Designing a minibinder for a Streptomyces TetR family regulator

The starting design is a 78-residue minibinder that lays two helices against a Streptomyces TetR family transcriptional regulator C-terminal domain-containing protein. All structures and binding effects here are model predictions, and experiments might show something different.

Target sequence: MDSFAALHQWADSYIASQDMLRGGCTFGSLAAEVVKAEPSHRDAVADGFERWQALFRRGLSKMRERGELRPEADPAALAHLLTAAFQGGALLDQAAEDSTPLRDALYGALAYIESLAVEG

Starting binder sequence: SSELLKRLIDAFKRIEKAVKRVEKLIKEDGSDAAEDMFEFLMAMMAFLFELIKSFSDDDGKEIIESMDEVMEDLAGEQ

Folding the sequences together gives this model.
């Protein structure tokens, strides 16, 4: 995912997948329960979330290296934003049985990332 | 607990279904977007699998072997 278009396409695909994913617990709530039940697993849970953050961070870093994002854009911070958006958005989607909150969270995050684009 | 493990297994199976839908799209259309989504979902399955392994006892061995085969088969399709 190494372009604005690729990030949007991923977000739209994730939103469309909620018809299959919504019936179970959200991943974020399961991870929180794992840490609560077994605090010794905290590092393993953090490493698991890093899997997604690394996907986003690598793509955003390539975009900045190509001059598509401003030099002050922070790929690690933007990866945290995207991870929080899809985790929190999925929780709200499940609670509402509706994808509007997830779409709003993801599109808000993407709009912020696009605000860091190099004008041109 | 066994309730948390059941919820983890349910989540894995739901994500497996989503991965298979995306895999079908890749075979039919081969789009970069579908491959990006596949990688994202495979990371989710891998994370769930590690959590399931950490909470499983001896009775869970066959389920773990079955899940490992699913992930290897899906990864081999790439």
């Amino acid at each position: 995912m190494d372009s604005f278009a690729a990030l949007h396409q991923w977000a739209d695909s994730y939103i469309a997948s909620q018809d299959m994913l919504r019936g179970g617990c959200t991943f974020g709530s399961l991870a929180a329960e794992v840490v609560k039940a077994e605090p010794s697993h905290r590092d393993a849970v953090a490493d698991g979330f890093e899997r997604w953050q690394a996907l986003f961070r690598r793509g955003l870093s390539k975009m900045r290296e190509r001059g598509e994002l401003r030099p002050e854009a922070d790929p690690a911070a933007l990866a945290h934003l995207l991870t929080a958006a899809f985790q929190g958005g999925a929780l709200l989607d499940q609670a509402a049985e509706d994808s509007t909150p997830l779409r709003d969270a993801l599109y808000g995050a993407l709009a912020y990332i696009e605000s860091l684009a190099v004008e041109g | 607990s066994s309730e948390l493990l059941k919820r983890l297994i349910d989540a894995f199976k739901r994500i497996e279904k989503a991965v298979k839908r995306v895999e079908k799209l890749i075979k039919e259309d081969g789009s970069d977007a579908a491959e990006d989504m596949f990688e994202f979902l495979m990371a989710m399955m891998a994370f769930l699998f590690e959590l399931i392994k950490s909470f499983s006892d001896d009775d869970g061995k066959e389920i773990i072997e079955s899940m490992d085969e699913v992930m290897e088969d899906l990864a081999g399709e790439q």

On the binder's first helix, L4 and L8 rest against target V34, while R7 and R21 form salt bridges with target E33 and D19. The second helix runs along a largely hydrophobic surface, from target M1 and Q9, past aromatic residues including W10, W52 and F27, to H41. Each candidate makes one edit to the parent, the best design so far, and is compared with it.

Is F40Y expected to enhance or reduce affinity? It is expected to reduce it, so the parent stays. Binder F40, on the second helix, nestles among target W10, Y14, W52, F56 and F86 and makes a backbone hydrogen bond to W52. Tyrosine loses that bond and the F56 contact, and binder L51 loses touch with target V34. The added hydroxyl probably fits poorly in this aromatic pocket.

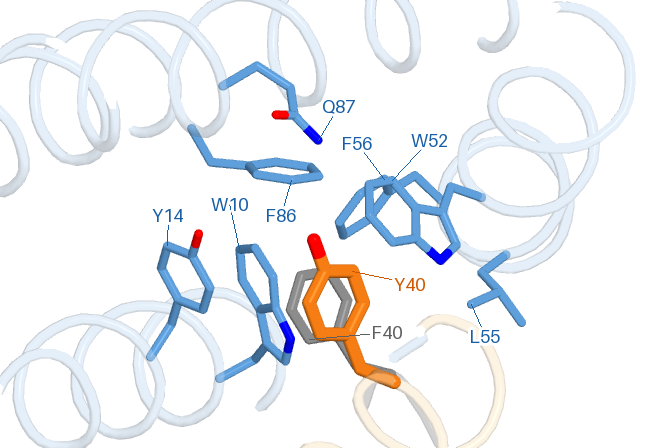
F40Y amid target W10, Y14, W52, F56 and F86, with the old side chain gray, the new one orange and target residues blue. Throughout, dashed lines are the polar contacts of just the one model drawn; the text counts only contacts that most of the models share.

Does I15Y look favourable or unfavourable for binding? Neither; the prediction is neutral, and the edit is dropped. On the first helix, isoleucine only grazes target L21, whereas the larger tyrosine rests against it. Binder F40 also picks up target L55, but the extra contact brings no apparent benefit.

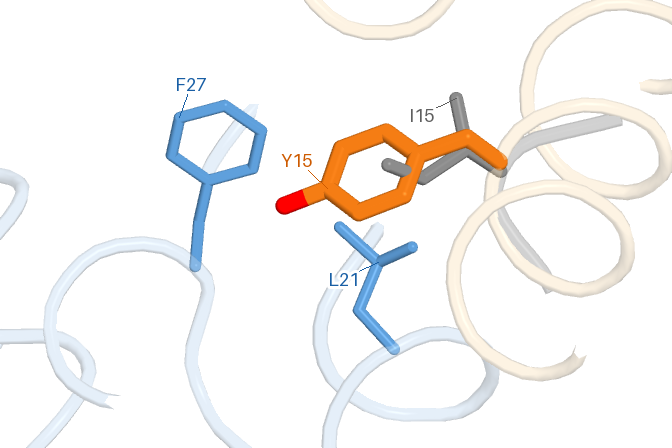
I15Y beside target L21 and F27.

Would L4Q make the binder hold the target any differently from the parent? No, predicted binding is essentially the same, so L4 stays. This leucine, near the start of the first helix, lies against target E33 and V34, while glutamine merely brushes E33 and A37. The salt bridge from binder R21 to target D19 also disappears, suggesting that neither it nor the leucine is essential.

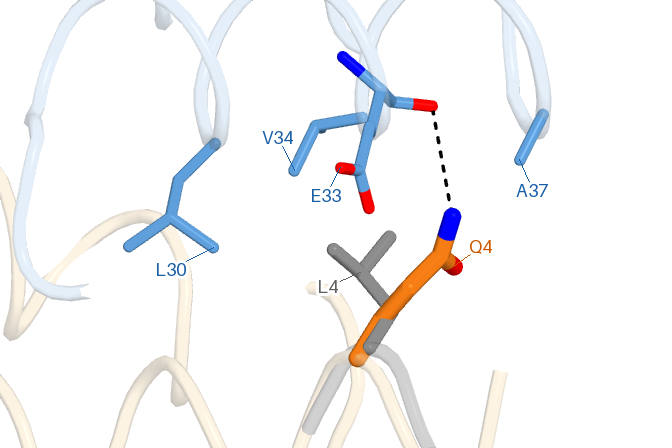
L4Q near target L30, E33, V34 and A37.

Should I prioritize F40L when choosing binders to make? No, predicted binding falls, and F40 stays. Leucine still meets target W10, Y14, W52 and F86, but gives up F56 and the backbone hydrogen bond to W52. Hydrophobicity alone seems insufficient here, probably because a smaller, branched side chain fills the pocket less well than a flat ring.

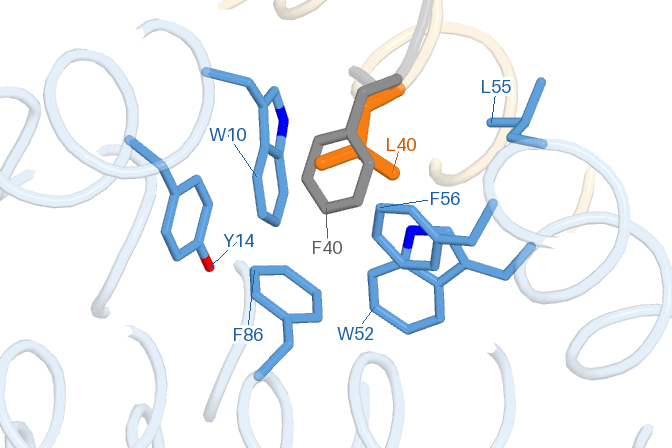
F40L among target W10, Y14, W52, F56 and F86.

Is S54L expected to raise or lower affinity? It is expected to raise it, and this candidate becomes the parent. Serine, toward the end of the second helix, scarcely reaches target H41. Leucine is long enough to lie against the histidine, and covering that ring with a nonpolar side chain plausibly explains the gain.

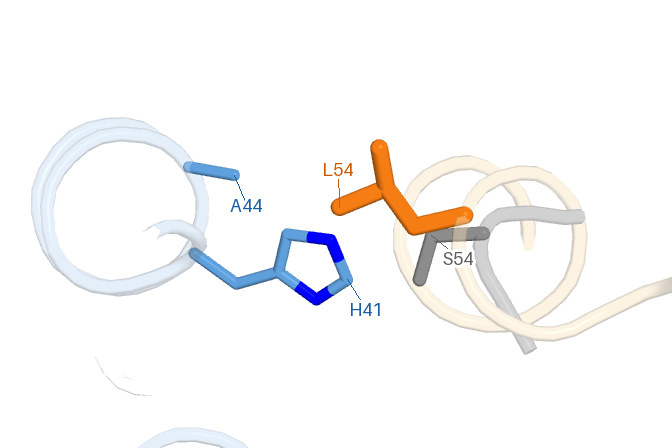
S54L beside target H41 and A44.

Is A33S favourable or unfavourable for binding? It is predicted to be neutral and is not kept. Early in the second helix, alanine and serine both sit against target Q9. The added hydroxyl makes no new hydrogen bond to the target, so one small residue appears to serve as well as the other.

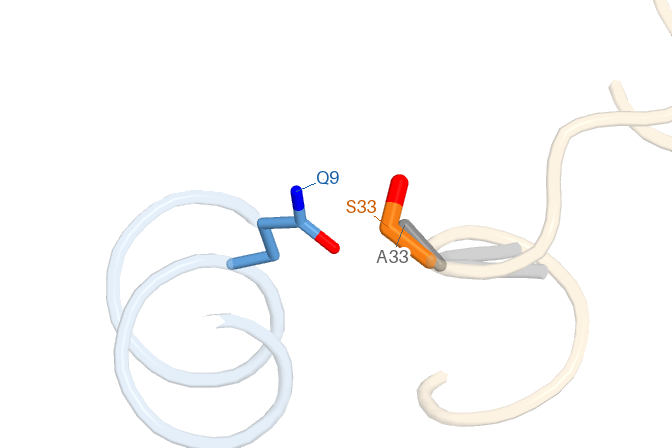
A33S next to target Q9.

Would L48F change how tightly the binder holds? No, the modelled binding is about the same, and the parent stands. Leucine on the second helix touches target F27, and phenylalanine reaches L30 as well. Nearby, binder F47 loses contact with target F49, so the larger ring may redistribute the packing without improving it.

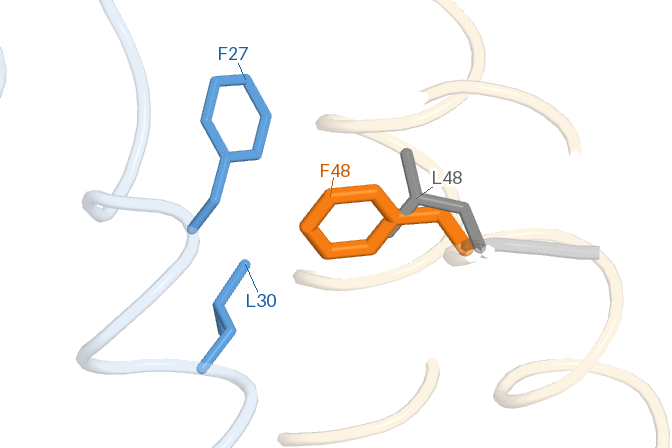
L48F against target F27 and L30.

Does F47N deserve priority among binders to make? Yes, predicted binding rises sharply, and it becomes the parent, with S54L retained. Phenylalanine on the second helix lies against target F27, V45, G48, F49 and W52. Asparagine keeps F27 and G48, and forms hydrogen bonds to the G48 backbone and to R51.

Glycine has no side chain to shield its backbone, so a short amide can reach polar atoms within this otherwise oily stretch. Those bonds probably outweigh the lost packing. Elsewhere, binder L51 gains target F27 and binder D36 bonds to the backbone of target M1, while binder R14 loses a bond to target G23.

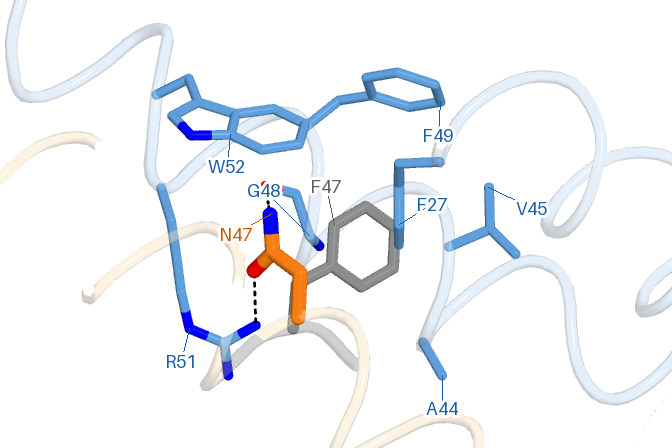
F47N with target F27, V45, G48, F49, R51 and W52.

Is F40N expected to enhance or reduce affinity? It is expected to reduce it greatly, and the parent is unchanged. Asparagine forms a hydrogen bond to target W10 and still touches Y14 and W52, but loses F56, F86 and the backbone bond to W52. The new bond seems poor compensation for taking the ring out of an aromatic pocket.

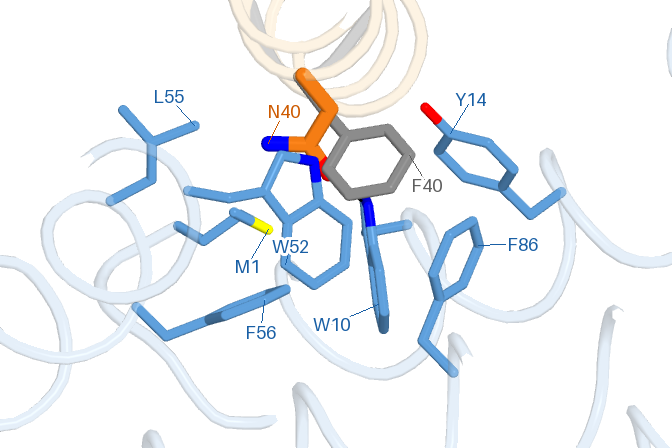
F40N among target W10, Y14, W52, F56 and F86.

Is D32K favourable or unfavourable for binding? Neither, by prediction, so it is set aside. Aspartate, early in the second helix, has no lasting contact with the target, and lysine only skims target M1. Reversing the charge probably matters little because neither side chain has a steady charged partner on the target.

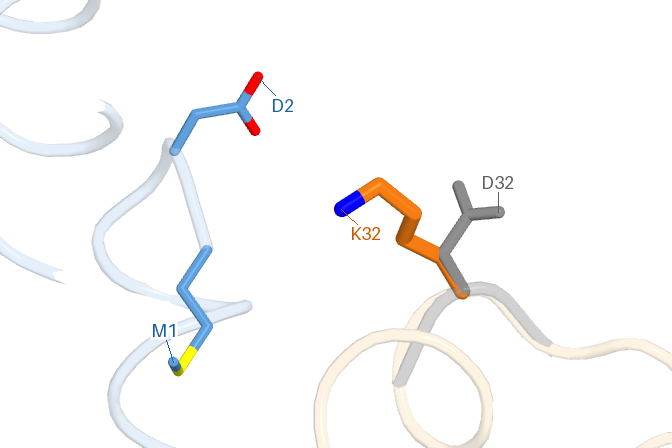
D32K near target M1 and D2.

Would a binder with L4F bind any differently from the parent? No real difference is predicted, and leucine stays. Phenylalanine keeps target E33 and V34 and adds L30, while binder F55 loses target H41. Together with L4Q, this suggests that position 4 tolerates quite different side chains.

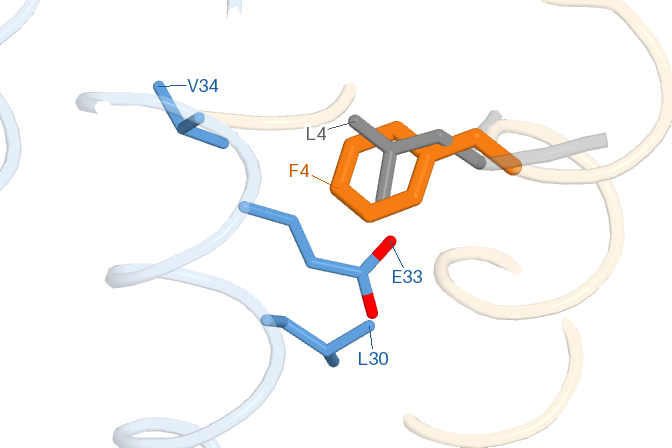
L4F against target L30, E33 and V34.

Should I put A33Q high on the list to make? There is no particular reason to, as predicted binding is unchanged, and A33 stays. Glutamine keeps alanine's contact with target Q9 and adds a hydrogen bond to it. A bond between flexible side chains at the edge of an interface may do little more than replace bonds to water.

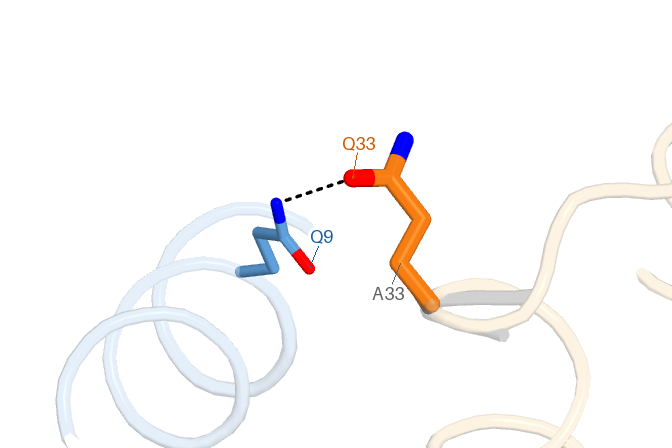
A33Q next to target Q9.

Is E39Q expected to strengthen or weaken binding? It is expected to do neither and is not carried forward. Glutamate on the second helix leans on target L55 and forms a salt bridge with R58. Neutral glutamine loses the bridge and hardly meets L55, which suggests that this charge pair contributes little overall.

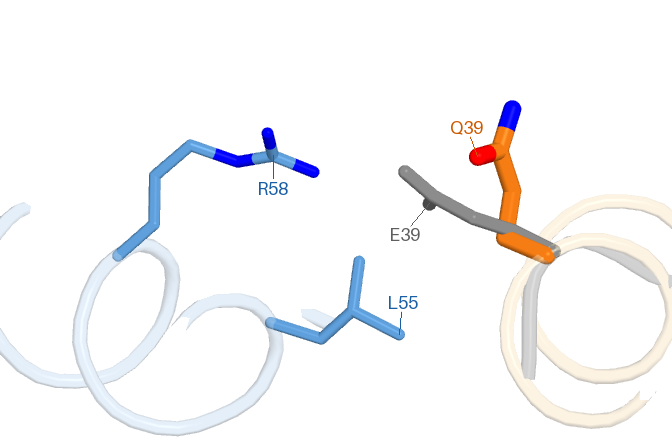
E39Q near target L55 and R58.

Is F40L favourable or unfavourable now that the parent carries S54L/F47N? It is predicted to be strongly unfavourable, so F40 stays. This time leucine keeps the backbone hydrogen bond to target W52 and touches W10 and F86, but no longer packs against Y14, W52 or F56. Every replacement tried here loses F56, pointing to a full fit in the pocket as phenylalanine's likely advantage.

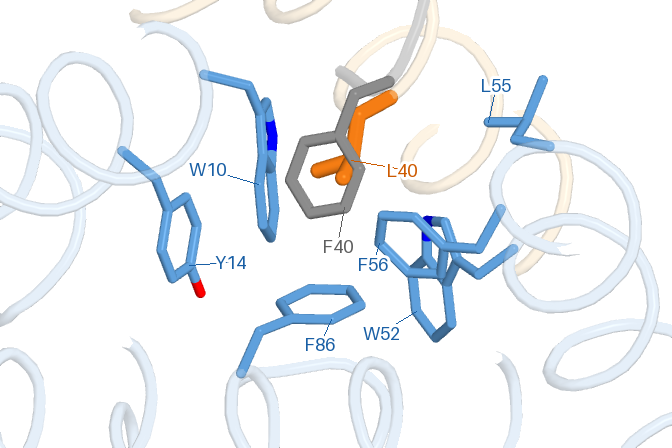
F40L in the S54L/F47N parent, amid target W10, Y14, W52, F56 and F86.

Would N47L leave the binder binding any differently from the parent? Yes, it is predicted to bind far more weakly, and asparagine stays. Leucine keeps target F27 and G48 and reaches F49 and W52, but its side chain cannot hydrogen-bond to the G48 backbone or R51. Both leucine and phenylalanine trail asparagine here, supporting the inference that these polar bonds matter more than broader packing.

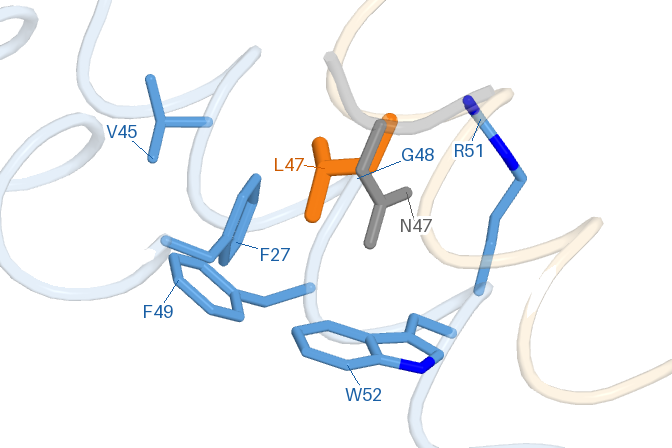
N47L with target F27, G48, F49, R51 and W52.

Should I prioritize M44G when choosing what to make? Yes, predicted binding rises, and this candidate becomes the parent. Methionine, on the second helix between binder F40 and N47, rests on target W52, which glycine only grazes. Meanwhile binder N47 gains packing against target R51 and binder L51 against target A44, though binder I15 loses target L21.

The lost W52 contact does not explain a gain, and glycine usually destabilizes helices. One possibility is that removing the bulk lets neighbouring residues settle closer to the target.

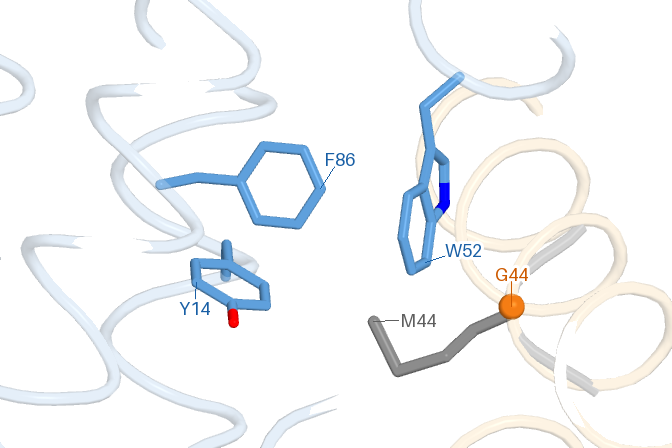
M44G near target Y14, W52 and F86.

The best design overall carries M44G/F47N/S54L. It is predicted to bind far better than the starting design, and its interface is modelled with confidence.

Final binder sequence: SSELLKRLIDAFKRIEKAVKRVEKLIKEDGSDAAEDMFEFLMAGMANLFELIKLFSDDDGKEIIESMDEVMEDLAGEQ

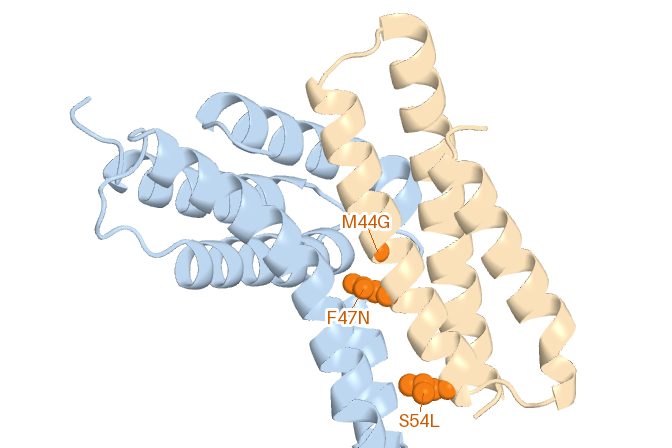
The final complex, with the target pale blue, the binder pale orange and side chains that differ from the start shown as orange spheres.

For this target, the predictions favour an interface carried by the binder's second helix. Position 40 wants phenylalanine in the pocket of target W10, Y14, W52, F56 and F86. Position 47 wants a short polar side chain, asparagine, bonding to the target's G48 backbone and R51. Position 44 does better with glycine than methionine, though nothing of intermediate size is tested, and position 54 benefits from a leucine that reaches target H41.

The predictions argue against tyrosine, leucine or asparagine at binder position 40, and against phenylalanine or leucine at 47. Positions 4, 15, 32, 33, 39 and 48 accept the edits tried with little predicted change, so an added contact alone is no reason to expect tighter binding.